Client: What surface does this antibody Fv cover on its target, a Roadblock/LAMTOR2 domain-containing protein from unclassified Nitrososphaerota?

The target sequence is: MASKIENLEYVCKKIMDVDPTIRFVGVVNGKGKLIEGGPKQGVKPLVDQKESEMVLMEIALMARLRREHDIHLGPVNFTVSHREKVVLMTFPAGNDTIYVSATKEIDLGKVPFNISQILSSDIKK

The starting design is: VH: QVQLQESGAEVMKPGASVKISCKATGYNFARSVLEWMKQRPGGGLEYIGEILPGTGKAYYNEKFKGKATFTADTSSNTAYMQLSSLTSEDSAVYYCARRDRGEDYWGQGTTLTVSS VL: DIELTQSPATLSVTPGDSVSLSCRASQSVYSVLHWYQQKSHEPPRLLIKYADDLASGIPSRFSGSGSGTDFTLSINSVETEDFGMYFCGQHSLHSRTFGGGTKLEIK

Predicted starting complex, target first:
Amino acid sequence: MASKIENLEYVCKKIMDVDPTIRFVGVVNGKGKLIEGGPKQGVKPLVDQKESEMVLMEIALMARLRREHDIHLGPVNFTVSHREKVVLMTFPAGNDTIYVSATKEIDLGKVPFNISQILSSDIKK
Amino acid sequence: QVQLQESGAEVMKPGASVKISCKATGYNFARSVLEWMKQRPGGGLEYIGEILPGTGKAYYNEKFKGKATFTADTSSNTAYMQLSSLTSEDSAVYYCARRDRGEDYWGQGTTLTVSS
Amino acid sequence: DIELTQSPATLSVTPGDSVSLSCRASQSVYSVLHWYQQKSHEPPRLLIKYADDLASGIPSRFSGSGSGTDFTLSINSVETEDFGMYFCGQHSLHSRTFGGGTKLEIK
């Protein structure tokens, strides 16, 4: 079914521990609300509350738009937005989206795939 | 129906240990985080920590490390919290709770009285 | 540590009055803020989840608003069964904390 995540907090904690570059891990529902997660201890936000809400809403909208092509292209495994100040990643999880931000030092050849593996093994079960 | 049934009230002497149980029905016990909370008379709620019963992995609020120990038995769908080295400050009502995507389901509470 | 500050500590009202209870967080909790009712000798009962989502079985006279750090629980036309304690609560990857509570009592 859409999601088998009965332990959202546990999954977020596992993802947070994948790499020291990770700044934030969260679960965003289809309405653009954060329903689990938060920043790594001691990390200060780069944007204010209003802009943070807009980012979360964008994540939910883009996930919906990207699903329009799943029949022909298959589901999205993850997305990456490499910005000057931050790396943003999203991972579909049923009707939800896992949102991860990290510093620019992140190994993008490795870390997004490690996160996908966690989600495949923990969500499917 | 999600239901959490806690063990009965306890009266204990200082220095003793007590084990409070929380039996779960109506959901996948092994795959859902189970939380423990403390409420002293006239006080607010305090988070003690949580356990994921299927893995046995537990997290403890720093204030309660060394005081509380969580275990779970997935064959009986029962979670346990042991409180050690009891003092009068441990006298409180203790709740177990299950979180499910924003919904909280609470046990009825276990009253612990520590007196000489 | 995310502190939740509730105000006022006590509201004395007559049934039929409408009231608002405040919860302020020491840092952003996004929308991960829940409201609970607790009557004497009972466990907390979830009223509002995620700032503004009414929990199952809760009357529509209850509503929530806010995000980030400032949150409000509103009760439209208080009924006699509504008297008791109200708590806000949040959880994050590193903590779960509750406000000190607001007592809603009959005037």

Consultant: It covers a helix near the N-terminus and a neighboring loop, where hydrophobic side chains lie among charged ones. All structures here are models, and the effects on binding are predicted from them rather than measured.

Binder residues carry HC for heavy chain or LC for light chain, and all others are the target's. Numbering runs sequentially along each chain. Initially, the HC loops meet the helix around Leu8 to Lys13, while the LC loops cover Lys33 to Gly37.

Client: What does HC R101K with LC Y30V do?

Consultant: The predicted effect is negative. In CDR-H3, HC Arg101 rests against Leu8 and forms a salt bridge with Asp96. Lysine keeps Leu8 but trades the bridge for a backbone hydrogen bond to Glu36. In CDR-L1, LC Tyr30 covers Phe24 and Leu34, whereas the smaller valine meets Pro45 in a shifted pose. Either loss could be responsible.

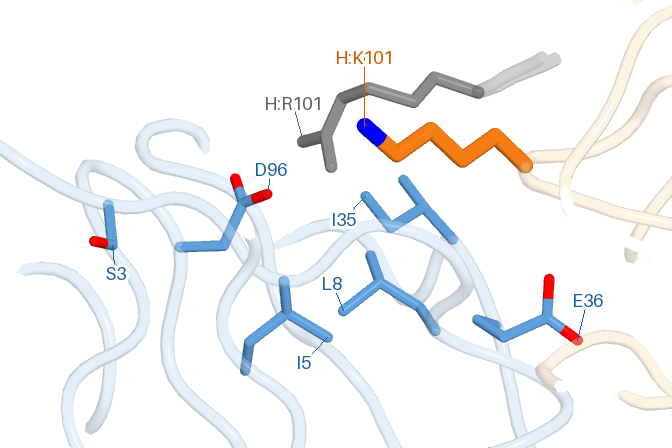
HC R101K near Leu8, Glu36 and Asp96, with the old side chain gray, the new one orange and target residues blue. Only one of the repeated predictions is pictured each time, with dashes for its possible hydrogen bonds; the discussion ignores those that don't recur across predictions.

Client: And LC D52N/D53E?

Consultant: The predicted effect is neutral, so the starting design remains the running best. Both CDR-L2 aspartates form salt bridges with Lys33. LC Glu53 preserves one and LC Asn52 substitutes a hydrogen bond, suggesting that one acid and a polar partner suffice.

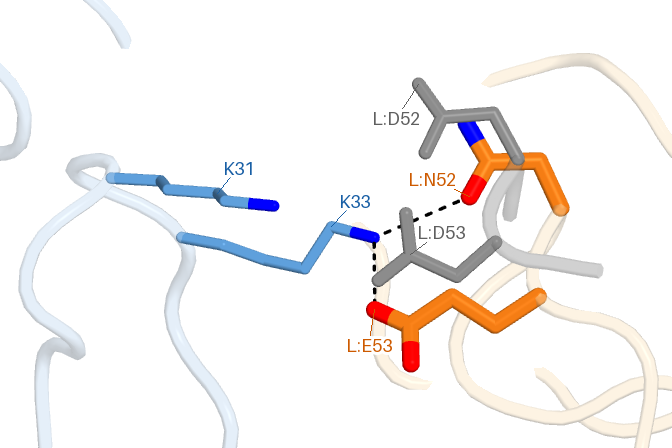
LC D52N/D53E beside target Lys31 and Lys33.

Client: How about HC K57E/R101I?

Consultant: The predicted effect is strongly negative. HC Lys57, in CDR-H2, has no stable contact to lose, while isoleucine cannot reproduce the bridge from HC Arg101 to Asp96. That loss is a plausible cause, but the variant cannot be placed reliably on the target, and the charge reversal may also matter.

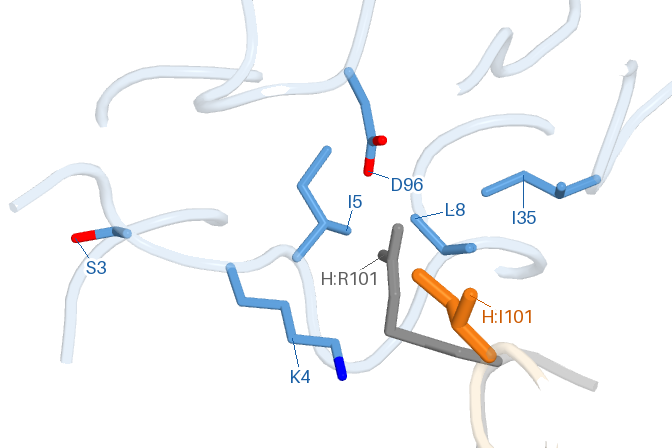
HC R101I with target Leu8, Ile35 and Asp96.

Client: What happens with HC D100H?

Consultant: The prediction hardly moves. This CDR-H3 aspartate has no lasting partner, whereas histidine lies against Glu6 and hydrogen-bonds to its backbone. The added contacts bring no evident benefit, and the mutation is not kept.

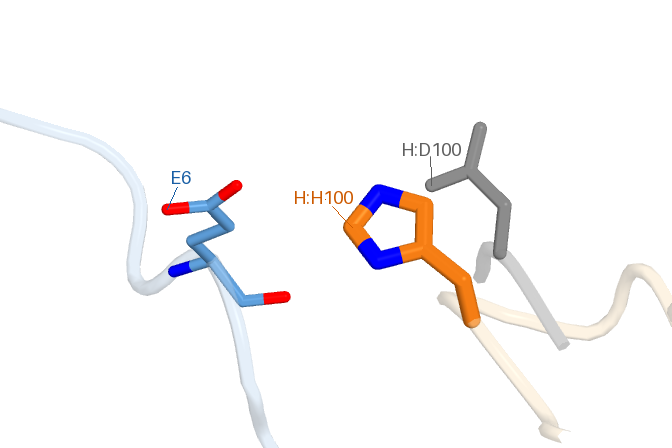
HC D100H next to target Glu6.

Client: Does HC G54S change anything?

Consultant: Its predicted effect is neutral. Neither glycine nor serine consistently reaches the target from this CDR-H2 position, and the running best stands.

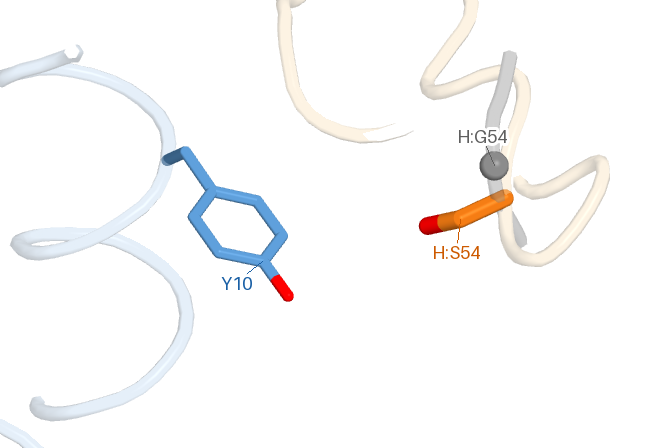
HC G54S near target Tyr10, with the old binder overlaid on the new pose.

Client: What about HC R31K?

Consultant: Again, little change is predicted. The CDR-H1 arginine only grazes Glu6, Asn7 and Asp122. Lysine keeps the charge without a steady contact, so there seems little to lose. Arginine stays.

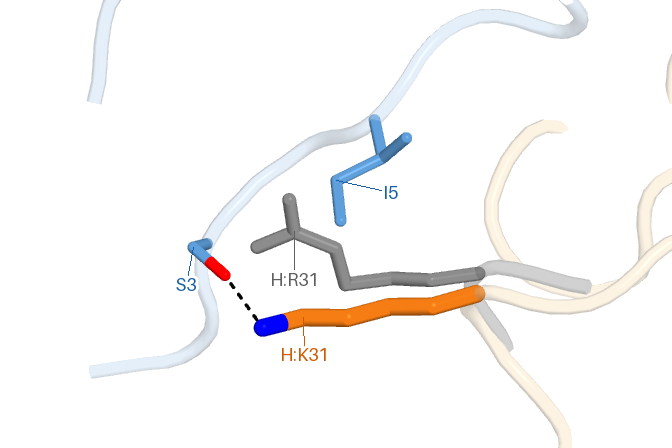
HC R31K near target Ser3 and Ile5, with the old binder superimposed on the new pose.

Client: And HC G54S together with LC V32L?

Consultant: The predicted effect is positive, and this variant becomes the running best. In CDR-L1, LC Val32 touches only Leu34, while the longer leucine reaches Ile35 too. Neighboring LC Ser31 gains a hydrogen bond to the Leu34 backbone. HC Ser54 still lacks a partner and is neutral alone, so the leucine's fuller hydrophobic fit probably explains the gain. Both mutations carry forward.

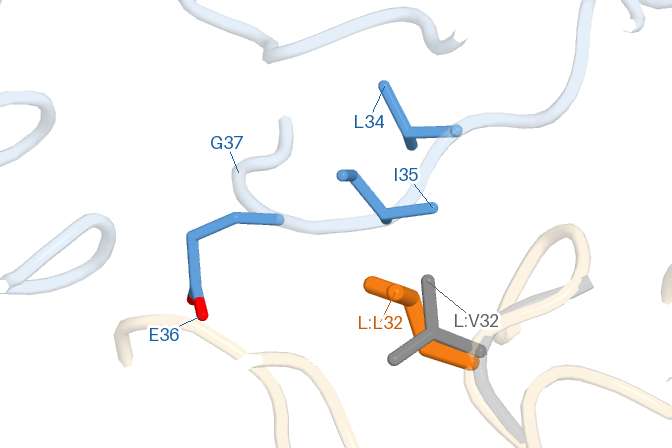
LC V32L against target Leu34, Ile35, Glu36 and Gly37.

Client: How does LC H91D fare?

Consultant: It has a negative predicted effect. In the running best, this CDR-L3 histidine sits against Glu9. Aspartate gives up that contact and merely brushes Glu36. A negative charge near two glutamates is probably unwelcome as well.

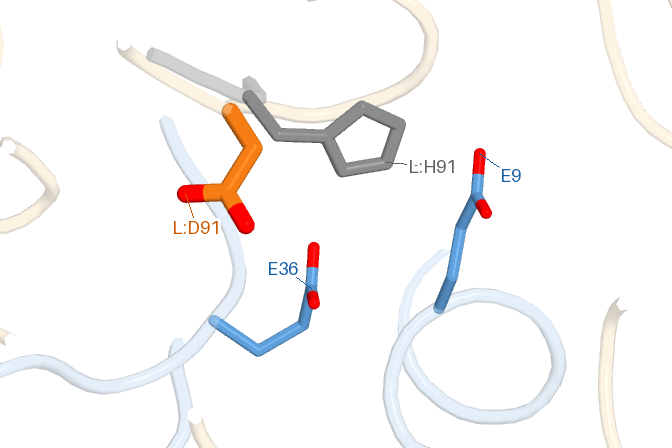
LC H91D with target Glu9 and Glu36.

Client: What does LC S31F do?

Consultant: Here the predicted effect is negative. LC Ser31 contacts Lys33 and hydrogen-bonds to the Leu34 backbone. Phenylalanine keeps Lys33 and reaches Glu53, but the hydrogen bond disappears. A ring between charged side chains seems poor compensation.

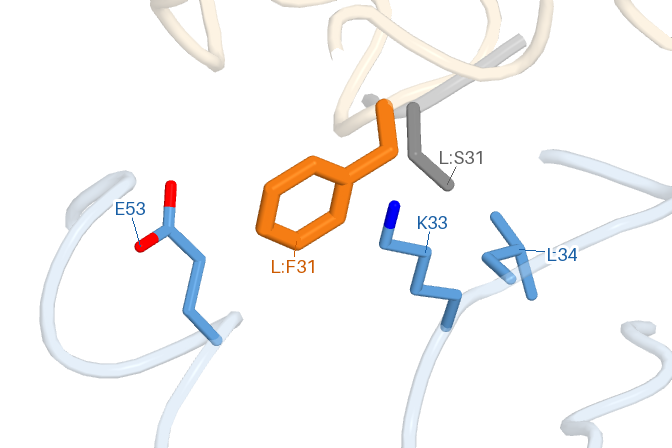
LC S31F among target Lys33, Leu34 and Glu53.

Client: And LC L32F/L93I?

Consultant: That pair's predicted effect is strongly negative. LC Phe32 keeps Leu34 but exchanges Ile35 for Glu36 and Gly37, and LC Ser31 loses its bond to Leu34. In CDR-L3, LC Ile93 retains leucine's contacts with Cys12, Lys13 and Gly37, adding Met16 and Gly38. The bulky ring may disturb the fit along the target loop, though this variant cannot separate the two mutations.

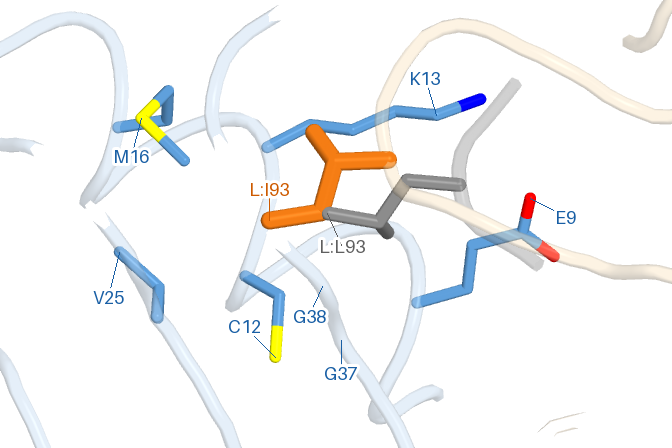
LC L93I facing target Cys12, Lys13, Met16, Gly37 and Gly38.

Client: What about HC R99M?

Consultant: It comes out neutral in the prediction and is not kept. This CDR-H3 arginine, initially paired with Glu9, bridges to Glu36 in the running best. Methionine makes no persistent contact, so that bridge appears dispensable.

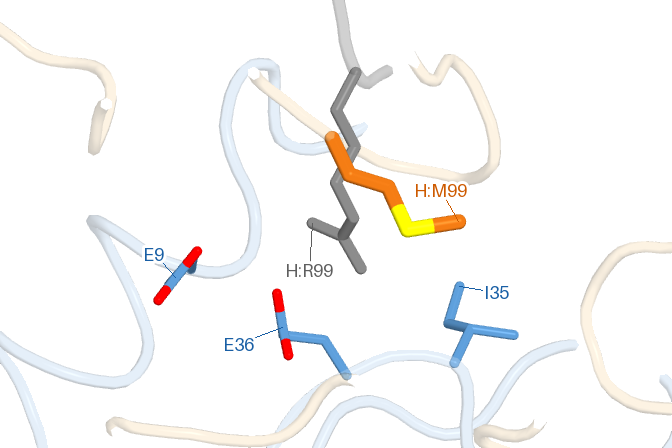
HC R99M near target Glu9, Ile35 and Glu36.

Client: What comes of HC T55D with LC Y50W?

Consultant: The predicted effect is positive, and both join the running best. In CDR-L2, LC Trp50 does what tyrosine does: it lies against Ile35, hydrogen-bonds to that residue's backbone, and bonds to Lys33 through its own backbone. HC position 55, in CDR-H2, has no steady contact before or after, and HC Arg99 loses its bridge to Glu36. The contacts don't explain the gain or show which mutation supplies it.

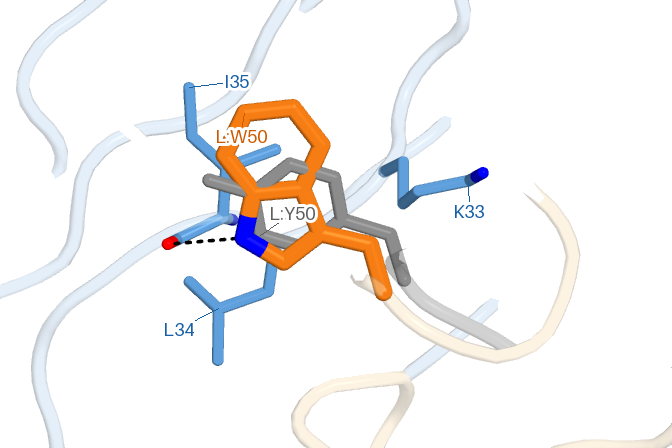
LC Y50W beside target Lys33, Leu34 and Ile35.

Client: How does HC R31H compare?

Consultant: The prediction is essentially unchanged. HC Arg31 now touches Tyr10 and pairs with Asp122, while histidine only skims Glu6 and Asn7. The bridge from HC Arg99 to Glu36 returns, perhaps offsetting the loss. Arginine is retained.

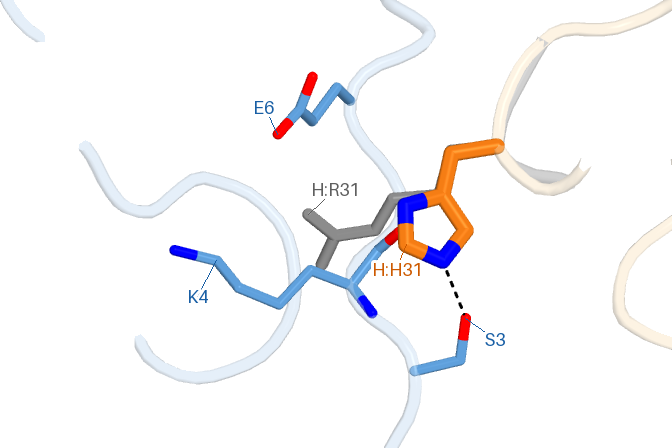
HC R31H near target Ser3, Lys4 and Glu6, with the old binder overlaid on the new pose.

Client: And LC S31N?

Consultant: A neutral predicted effect leaves serine in place. Asparagine loses the Lys33 contact but, unlike phenylalanine, preserves the hydrogen bond to the Leu34 backbone, which may be why it is tolerated. Elsewhere, LC Trp50 loses its bond to Lys33, while LC His91 engages Glu9 and LC Leu93 reaches Gly38.

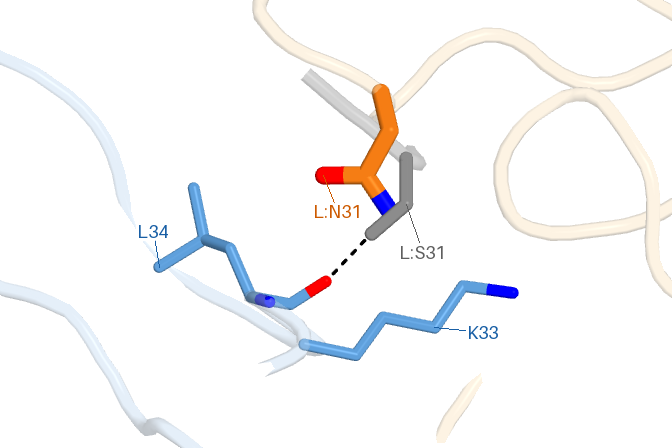
LC S31N alongside target Lys33 and Leu34.

Client: What does LC D52N do alone?

Consultant: No real change is predicted, and aspartate stays. Its salt bridge with Lys33 again becomes a hydrogen bond, while HC Arg99 regains Glu36. LC Asp53 presumably supplies enough charge for the lysine.

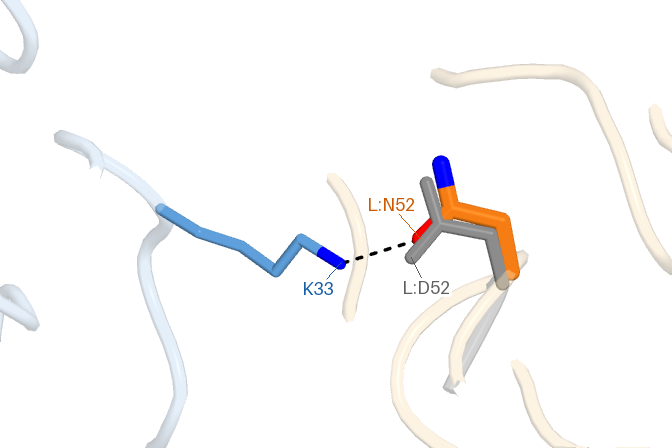
LC D52N next to target Lys33.

Client: What about HC E50V?

Consultant: The predicted effect is positive, making this the running best. In CDR-H2, HC Glu50 forms a salt bridge with Lys13 but also sits close to the like-charged Glu9. Valine removes that conflict and rests against Lys13, whose long hydrocarbon stem suits a nonpolar neighbor. HC Leu52 also gains Lys13, HC Ser32 meets Asn7, and HC Ser54 hydrogen-bonds to Tyr10. Less repulsion and a closer fit along the helix seem to outweigh the lost bridge.

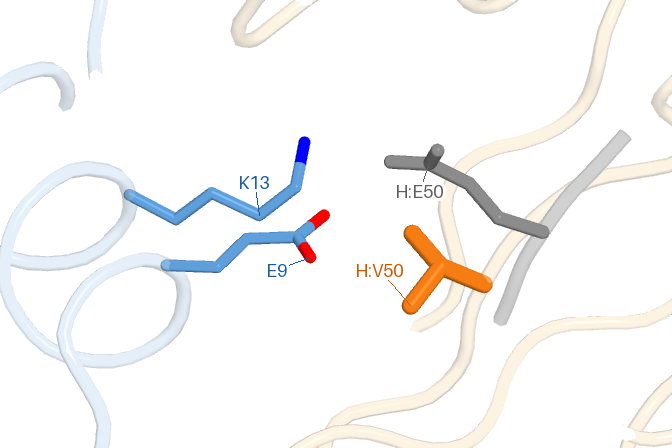
HC E50V with target Glu9 and Lys13.

Client: And HC A30T with LC L93I?

Consultant: Their predicted effect is neutral, so neither is kept. HC position 30, in CDR-H1, only grazes Tyr10 either way. LC Ile93 keeps leucine's contacts with Cys12 and Gly37 and its backbone bond to Lys13, adding packing against Lys13, Met16 and Gly38 without benefit. Its tolerance here points to LC Phe32 as the likelier problem in LC L32F/L93I, although the backgrounds differ.

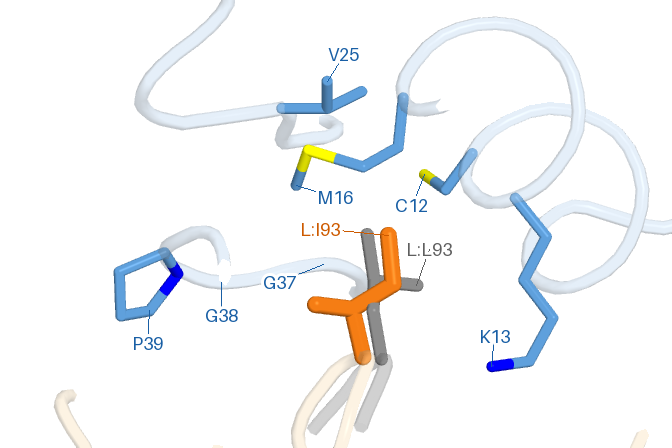
LC L93I among target Cys12, Lys13, Met16, Gly37 and Gly38.

Client: Which design is best overall?

Consultant: The one carrying HC E50V/G54S/T55D and LC V32L/Y50W. Its predicted binding is far better than the starting design's, and its interface is modelled with confidence. In that model, HC Asp55 also forms a salt bridge with Lys14.

Its sequence is: VH: QVQLQESGAEVMKPGASVKISCKATGYNFARSVLEWMKQRPGGGLEYIGVILPSDGKAYYNEKFKGKATFTADTSSNTAYMQLSSLTSEDSAVYYCARRDRGEDYWGQGTTLTVSS VL: DIELTQSPATLSVTPGDSVSLSCRASQSVYSLLHWYQQKSHEPPRLLIKWADDLASGIPSRFSGSGSGTDFTLSINSVETEDFGMYFCGQHSLHSRTFGGGTKLEIK

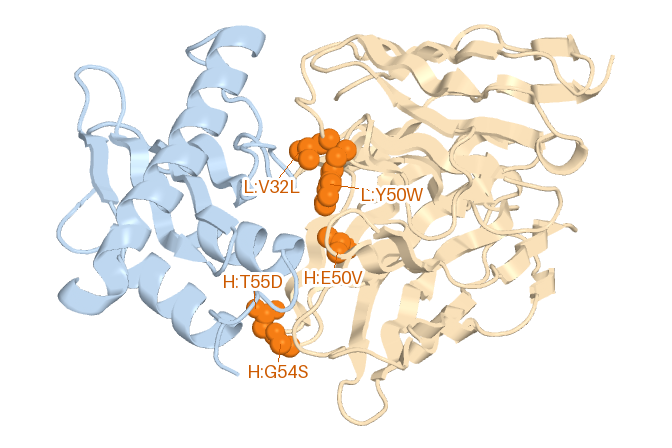
The whole final complex, with the target pale blue, the binder pale orange and side chains that differ from the start as orange spheres.

Client: So what does this target want from a binder?

Consultant: Along the target loop, the predictions favor fitted hydrophobic packing supported by hydrogen bonds to the backbone. That means leucine at LC 32, an aromatic at LC 50, and a small polar residue at LC 31. Lys33 is well served by an acid at LC 53 and either an acid or an amide at LC 52.

Along the helix, they favor valine at HC 50 against Lys13, histidine over aspartate at LC 91, and leucine or isoleucine at LC 93. HC Arg101, paired with Asp96, and LC Tyr30, over Phe24 and Leu34, look worth keeping, though neither is changed alone.

They disfavor acids near Glu9 at HC 50 or LC 91, and phenylalanine at LC 31 and probably LC 32. Extra contacts alone do not ensure better predicted binding, and a salt bridge can be worth giving up when it places like charges together.